A tyrosine lies between two cysteines in the Cys-Pro-Tyr-Cys motif of this glutaredoxin domain-containing protein from Pleistophoridae. With the neighbouring proline, it offers a pair of rings at the start of a helix. The binder is a nanobody, numbered sequentially along its chain rather than by an antibody scheme.

Target: MAEILKTDIFPKINEVKEEKRNILIGFKECPYCVRAEEILELRKIEYVYVYRDKEKELEDEIKKCYGHETYPMIFIDGEFVGGCAELKDRYNC

Starting nanobody: QVQLVESGGGLVQAGGSLRLSCTASGRDASSYDMAWFRQAPGKEREFLATVNRKGDSTYYMDSVKGRFTISRDKGKNTVYLQMDSLKPEDTAVYYCTAFRFSPGYDQYWGQGTQVTVSS

Predicted complex (target, then binder):
Amino acid sequence: MAEILKTDIFPKINEVKEEKRNILIGFKECPYCVRAEEILELRKIEYVYVYRDKEKELEDEIKKCYGHETYPMIFIDGEFVGGCAELKDRYNC
Amino acid sequence: QVQLVESGGGLVQAGGSLRLSCTASGRDASSYDMAWFRQAPGKEREFLATVNRKGDSTYYMDSVKGRFTISRDKGKNTVYLQMDSLKPEDTAVYYCTAFRFSPGYDQYWGQGTQVTVSS
């Protein structure tokens, strides 16, 4: 069984939901991804950062299941939150 | 395609001010949100501030909040970064970027302008 690195290997949507995972899919050049990271870190929420295109099948599932095609793509406690705007609303920032 | 040209960099003493400009040109340039990043030698590129395409929503990283002001000329495709109370730690190449997610993800970068803050 291959070793799964927290930052490099990511579960499918069903695994995210069942394990109640906190996940941010994004990239460093995206201002909204950087902002979302800051919100999570200020709230001391532990999360797994998935760099875009590392898990293309997961990203395709998110598009298909939620209609969300922008970055970041965020799960909190296994629930799909959306992007930066939805994260702000969740934490009143 | 969008082309970005930064200007306004230079040498300044600590405590001083500079104003950077970035003009976007090209097809649909006004439909992009815009942002400033910087990169100091040996460091990764760092996000600083962003302003939406309408110019009415801004966001700042804590490291520059209160010292830097991003603004956008409504009806023009020019974004500004007013940098006050500059510190030697602000020494970097400053990059303008334009980005949008619709109709698909699209992002362009300028070539950068050097800012050097002497102590």

All structures and binding outcomes here are computational predictions, and none has been measured.

The site comprises the target's helical P31, Y32, V34, R35 and E38, flanked by loop residues F27 to C30 and E69 to Y71. Every substitution is in the binder and is made on the incumbent, the best design so far.

## Trial 1: Three CDR3 positions

F99->L, Y105->S and Q107->N come together. F99 rests against the target's P31 and Y32, Y105 meets its F27, and Q107 hydrogen-bonds to its E29 backbone.

The substitutions make the nanobody bind far worse in prediction, and no reliable pose emerges. Losing two rings and shortening an amide may weaken several contacts at once.

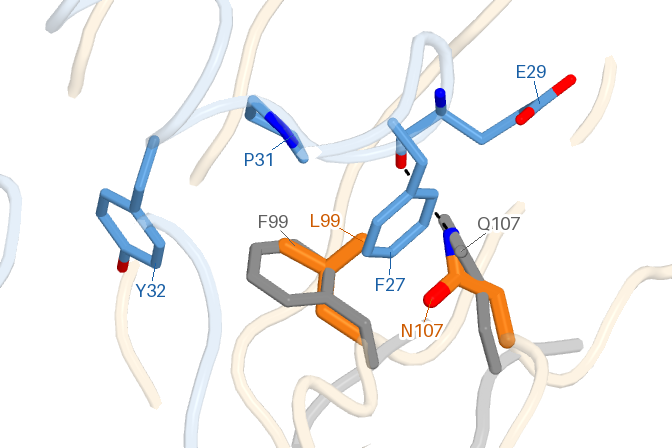
F99->L and Q107->N near target F27, E29, P31 and Y32, with old side chains gray, new ones orange and target residues blue. Only one of the repeated predictions is pictured each time, with dashes for its possible hydrogen bonds; only those that persist from model to model count as bonds in the text.

## Trial 2: One change per CDR

The substitutions are D33->H, Y59->F and F101->P. D33 hydrogen-bonds to target Y32, Y59 lies against R35 and hydrogen-bonds to E38, and F101 touches Y32, T70 and Y71.

The variant is predicted to underperform the incumbent by far, and its placement is uncertain. Both hydrogen bonds are at risk, and proline may distort CDR3.

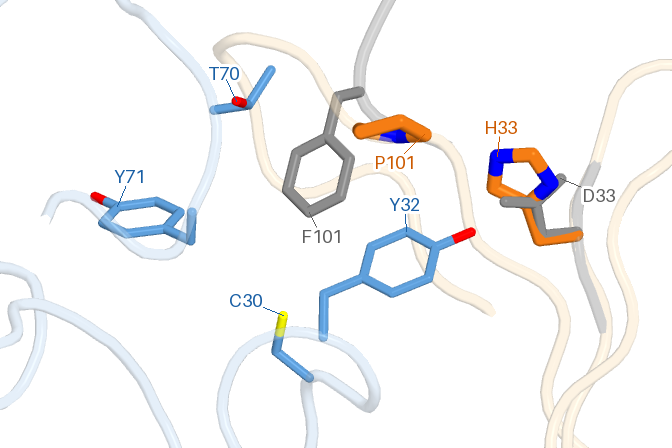
F101->P and D33->H, overlaid on the earlier pose, with target Y32, T70 and Y71.

## Trial 3: Positions 59, 105 and 106

Y59->W and Y105->F alter the rings facing the target's R35 and E38 and its F27, respectively. D106->E changes a residue with no lasting contact.

The set improves predicted binding and becomes the incumbent. W59 lies against R35 and E38 without the hydrogen bond, F105 reaches C30 as well as F27, and binder M61 loses touch with V34. The broader indole may cover the helix better, but its contribution is not isolated.

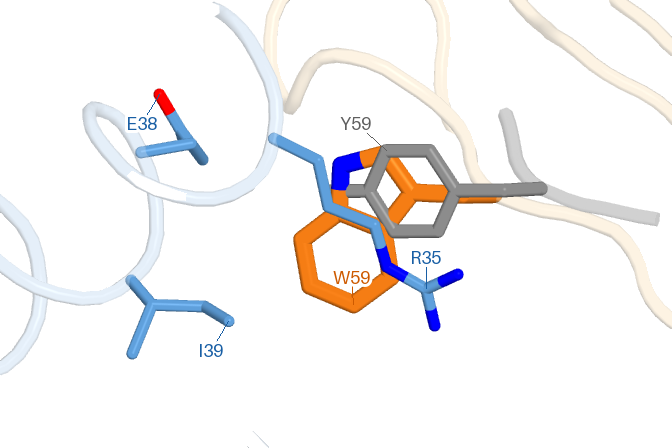
Y59->W beside target R35, E38 and I39.

## Trial 4: Around the motif

D33->Y, F99->A and F105->L replace the hydrogen-bond partner of target Y32, the ring against P31 and Y32, and the ring against F27 and C30.

Once they are introduced, the predicted interaction weakens sharply, with no dependable pose. Alanine probably leaves a gap over P31, while tyrosine may crowd the space that aspartate occupied.

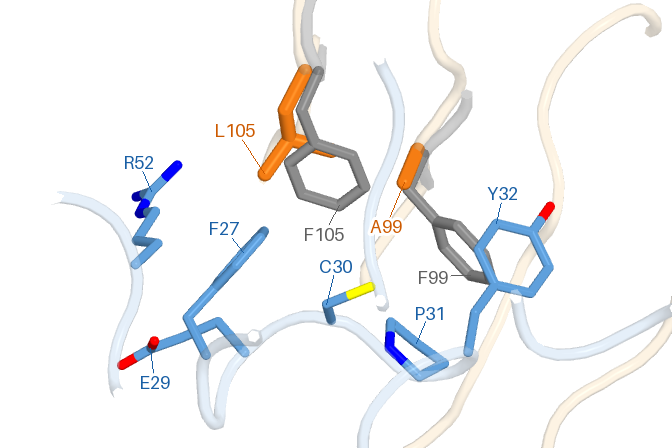
F105->L and F99->A, overlaid on the earlier pose, with target F27, C30, P31 and Y32.

## Trial 5: Three aromatic residues

W59->F, F99->Y and F105->L change the rings that contact the target's R35 and E38, P31 and Y32, and F27 and C30, respectively.

The modelled complex seems much more loosely bound, and its geometry is unresolved. An added hydroxyl may fit poorly at 99, and phenylalanine at 59 offers the charged helix face no polar group.

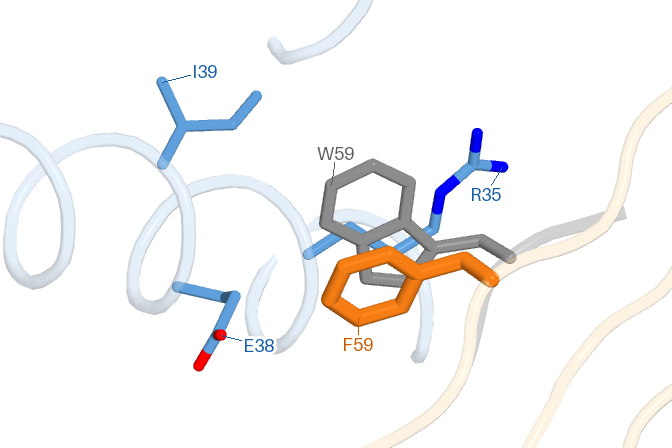
W59->F beside target R35, E38 and I39.

## Trial 6: Positions 33, 50 and 101

This trial combines D33->W, T50->S and F101->I. D33 bonds to target Y32, T50 grazes P31, and F101 spans Y32, T70 and Y71.

These changes make computed binding far worse, leaving no trustworthy pose. A bulky indole is probably a poor stand-in for a small carboxylate, though either companion could contribute.

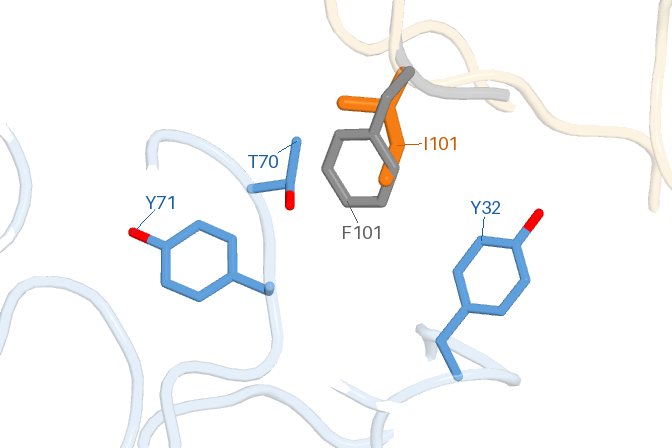
F101->I, overlaid on the earlier pose, with target Y32, T70 and Y71.

## Trial 7: An amide and two reversions

D33->N alters the partner of target Y32. W59->Y, against R35 and E38, and E106->D, without steady contact, restore starting residues.

The variant falls far short of the incumbent in prediction and cannot be placed with confidence. Since the starting design binds in the model with Y59 and D106, suspicion falls on N33. Asparagine keeps aspartate's size but lacks its charge, and may accept the tyrosine's hydrogen bond less well.

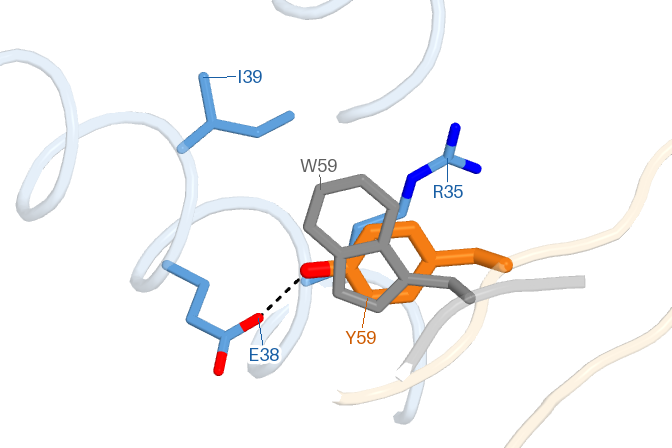
W59->Y beside target R35, E38 and I39.

## Trial 8: Positions 31, 59 and 101

S31->T changes a residue with no regular contact. W59->Y and F101->W exchange the rings facing the target's R35 and E38 and its Y32, T70 and Y71.

The set leaves predicted binding about where it was, and the incumbent stays. Both new rings keep those partners, while binder M61 regains V34 and F105 reaches Y32. Both positions appear to accept another aromatic, and the tolerance of Y59 adds to the suspicion about N33.

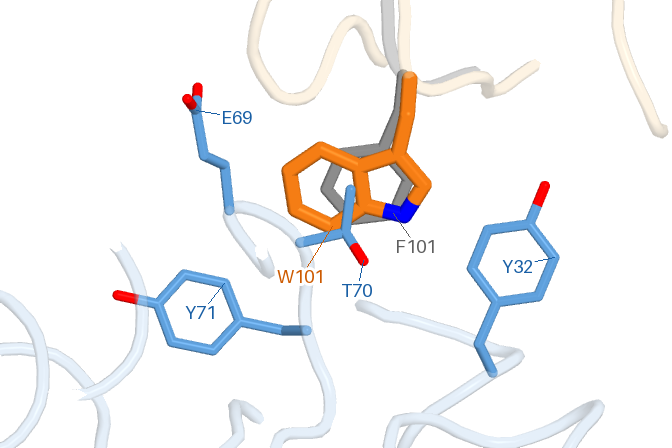
F101->W among target Y32, E69, T70 and Y71.

## Trial 9: Valine, glycine and lysine

D33->V and F101->K replace two neighbours of target Y32, the second also touching T70 and Y71. A35->G trims a residue that only brushes P31.

With these in place, the computed interaction weakens greatly and no convincing pose remains. Valine's side chain cannot hydrogen-bond, and lysine may bring a charge into a partly buried spot.

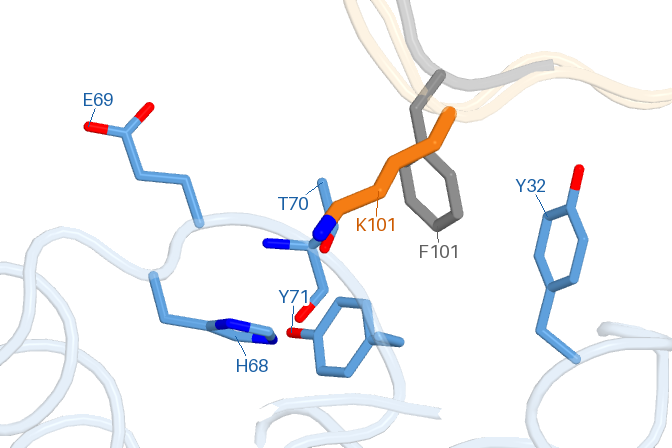
F101->K, overlaid on the earlier pose, with target Y32, E69, T70 and Y71.

## Trial 10: Positions 50, 99 and 107

The substitutions are T50->V, F99->M and Q107->S. T50 skims target P31, F99 covers P31 and Y32, and Q107 lies along E29, bonding to its backbone.

The complex seems more loosely bound in prediction, with an uncertain pose. Flexible methionine may not reproduce a flat ring, and serine is probably too short to reach E29.

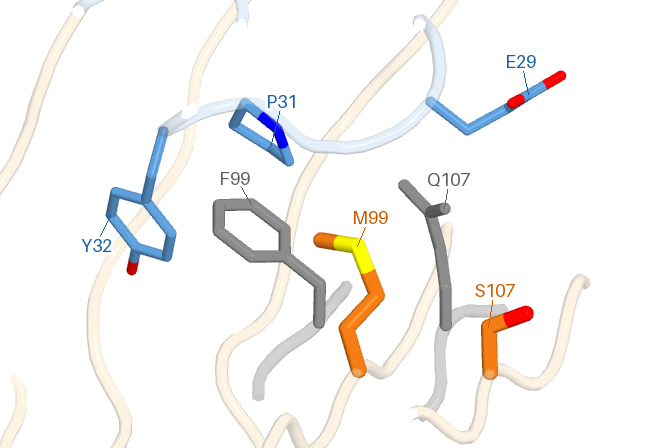
F99->M and Q107->S near target E29, P31 and Y32.

## Trial 11: Glycine, tryptophan and leucine

T50->G removes a faint contact with target P31. F101->W and F105->L change the rings against Y32, T70 and Y71 and against F27 and C30.

The trio makes the nanobody bind worse in the model. G50 has no steady contact, W101 keeps its partners, and L105 trades F27 for Y32. Binder S57 gains a hydrogen bond to R35, and W59 one to the P31 backbone, but F47 loses P31 and both W59 and M61 lose E38. Since W101 is tolerated in trial 8, the smaller residues at 50 and 105 are the likelier causes.

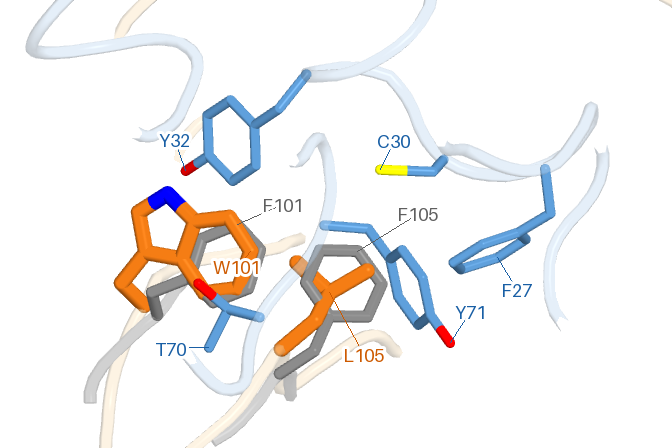
F101->W and F105->L, with the old binder overlaid on the new pose, near target F27, C30, Y32, T70 and Y71.

## Trial 12: Neighbours of the target tyrosine

D33->F, F99->D and F101->L replace three residues touching target Y32. F99 also meets P31, and F101 meets T70 and Y71.

This design is predicted to trail the incumbent by a wide margin and has no settled pose. Swapping acid and ring probably strands a charge against proline while denying Y32 its usual acceptor.

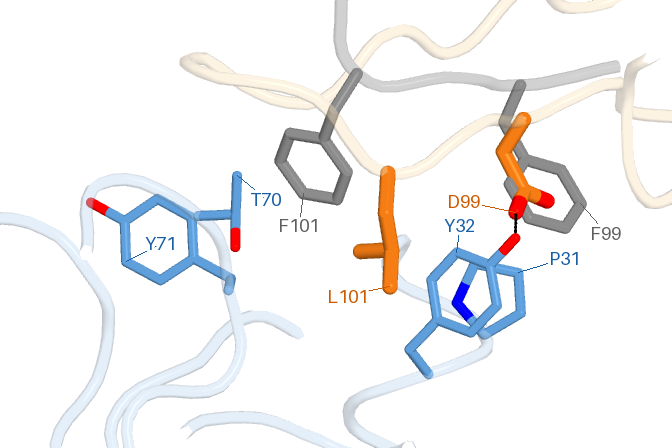
F101->L and F99->D near target P31, Y32, T70 and Y71.

## Trial 13: Glutamine, valine and leucine

D33->Q changes the residue bonded to target Y32, A35->V enlarges one at the fringe of P31, and F101->L replaces the ring beside Y32, T70 and Y71.

The set severely impairs predicted binding, and the pose is unreliable. A longer, neutral amide may again fail to replace aspartate, though the other changes cannot be excluded.

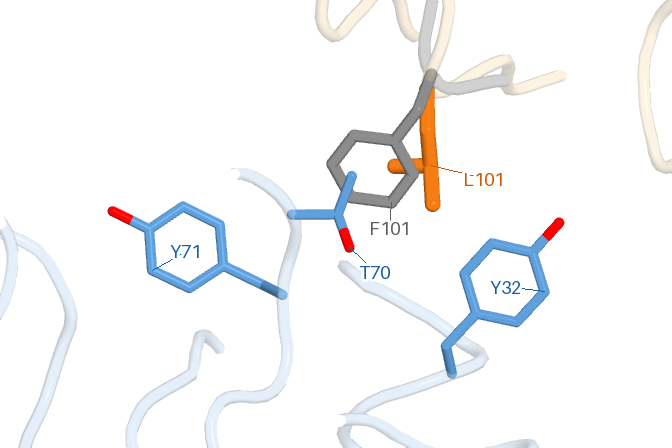
F101->L, overlaid on the earlier pose, with target Y32, T70 and Y71.

## Trial 14: Redistributing bulk

A35->V accompanies F101->G and F105->W. A35 lightly touches target P31, F101 meets Y32, T70 and Y71, and F105 meets F27 and C30.

After these changes the modelled interaction weakens, and no pose is well supported. Glycine may loosen CDR3, or the larger residues may crowd the motif.

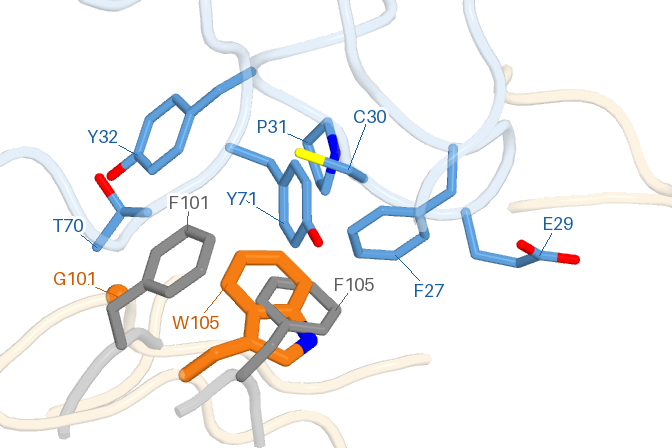
F105->W and F101->G near target F27, C30, P31, Y32, T70 and Y71.

## Trial 15: Two hydroxyls and a valine

A29->V changes a residue without steady contact. F101->S replaces the ring against target Y32, T70 and Y71, and F105->Y restores the starting residue against F27 and C30.

The predicted complex seems far more tightly bound, and this design becomes the incumbent. S101 gives up Y71 but keeps Y32 and T70, hydrogen-bonding to T70 through its own backbone. Y105 now touches F27, C30, Y32 and T70. Binder W59 gains a hydrogen bond to E38, which M61 no longer contacts, and V29 makes no lasting contact.

In the starting design, Y105 reaches only F27, so serine may let CDR3 settle closer. The three substitutions are not tested separately, however.

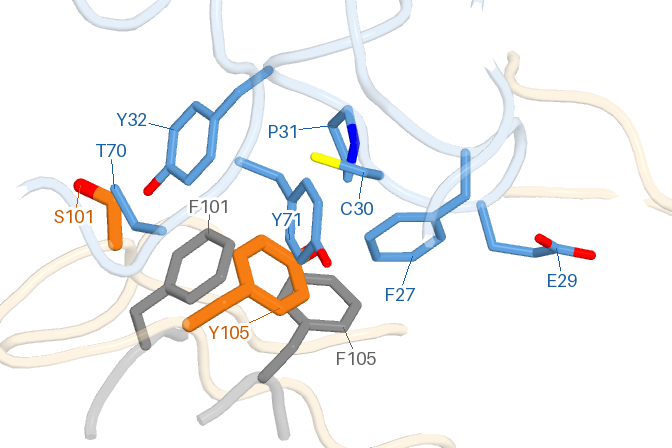
F105->Y and F101->S near target F27, C30, P31, Y32, T70 and Y71.

## Trial 16: Moving a lysine

K54->G removes a side chain with no regular contact. W59->Y changes the ring that meets target V34, R35 and E38, and G104->K replaces a residue grazing E69 and T70.

The nanobody is predicted to bind about as before, so the incumbent stays. Y59 keeps R35 and the E38 hydrogen bond but loses V34, while K104 forms a salt bridge with E69. That pairing may gain little in competition with water, or the other changes may offset it.

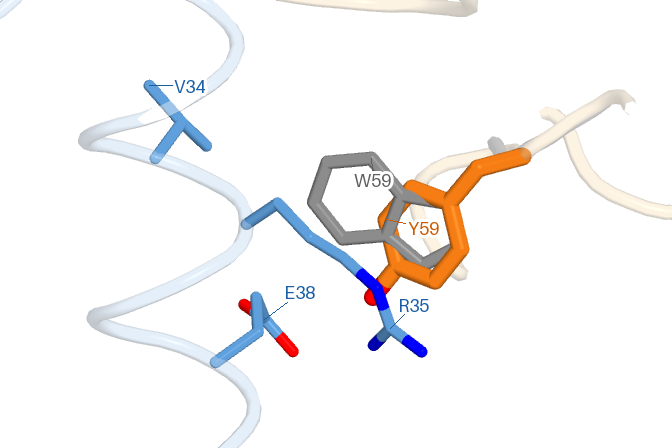
W59->Y beside target V34, R35 and E38.

## What the target wants

The best design comes from trial 15. It carries A29->V, Y59->W, F101->S and D106->E, and is predicted to bind far better than the start, with a confidently modelled interface.

Final nanobody: QVQLVESGGGLVQAGGSLRLSCTASGRDVSSYDMAWFRQAPGKEREFLATVNRKGDSTWYMDSVKGRFTISRDKGKNTVYLQMDSLKPEDTAVYYCTAFRSSPGYEQYWGQGTQVTVSS

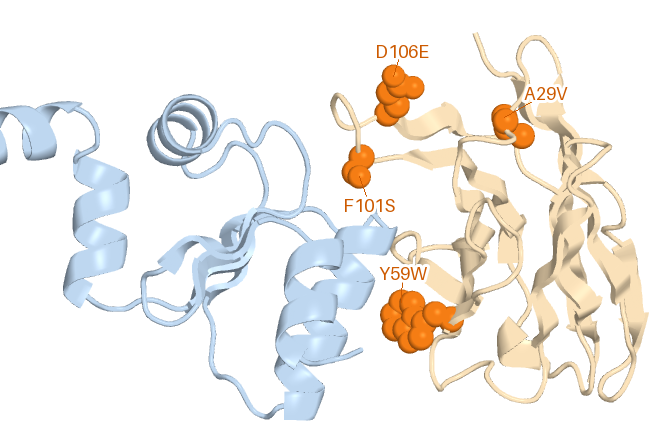
The final complex, with the target pale blue, the binder pale orange and side chains that differ from the start as orange spheres.

The predictions favor keeping binder D33 to hydrogen-bond with target Y32, and F99 to cover P31 and Y32. Every variant replacing either fares worse, even with a close analogue, though always alongside other substitutions.

In CDR3, they favor a small serine at 101, its backbone bonded to target T70, together with a tyrosine at 105 spanning F27, C30, Y32 and T70. Position 59 suits tryptophan or tyrosine, rings that can lie along target R35 and donate a hydrogen bond to E38.

The rim is less tested. Binder F37 and F47 flank target P31, W109 and Q107 hold E29, and E44 forms a salt bridge with K28. Binder D62 remains near the like-charged E38.

The predictions argue against neutral or bulky residues at 33, any of the tested replacements for F99, and, more tentatively, leucine at 105 or phenylalanine at 59. An extra salt bridge at the edge does not by itself guarantee better predicted binding.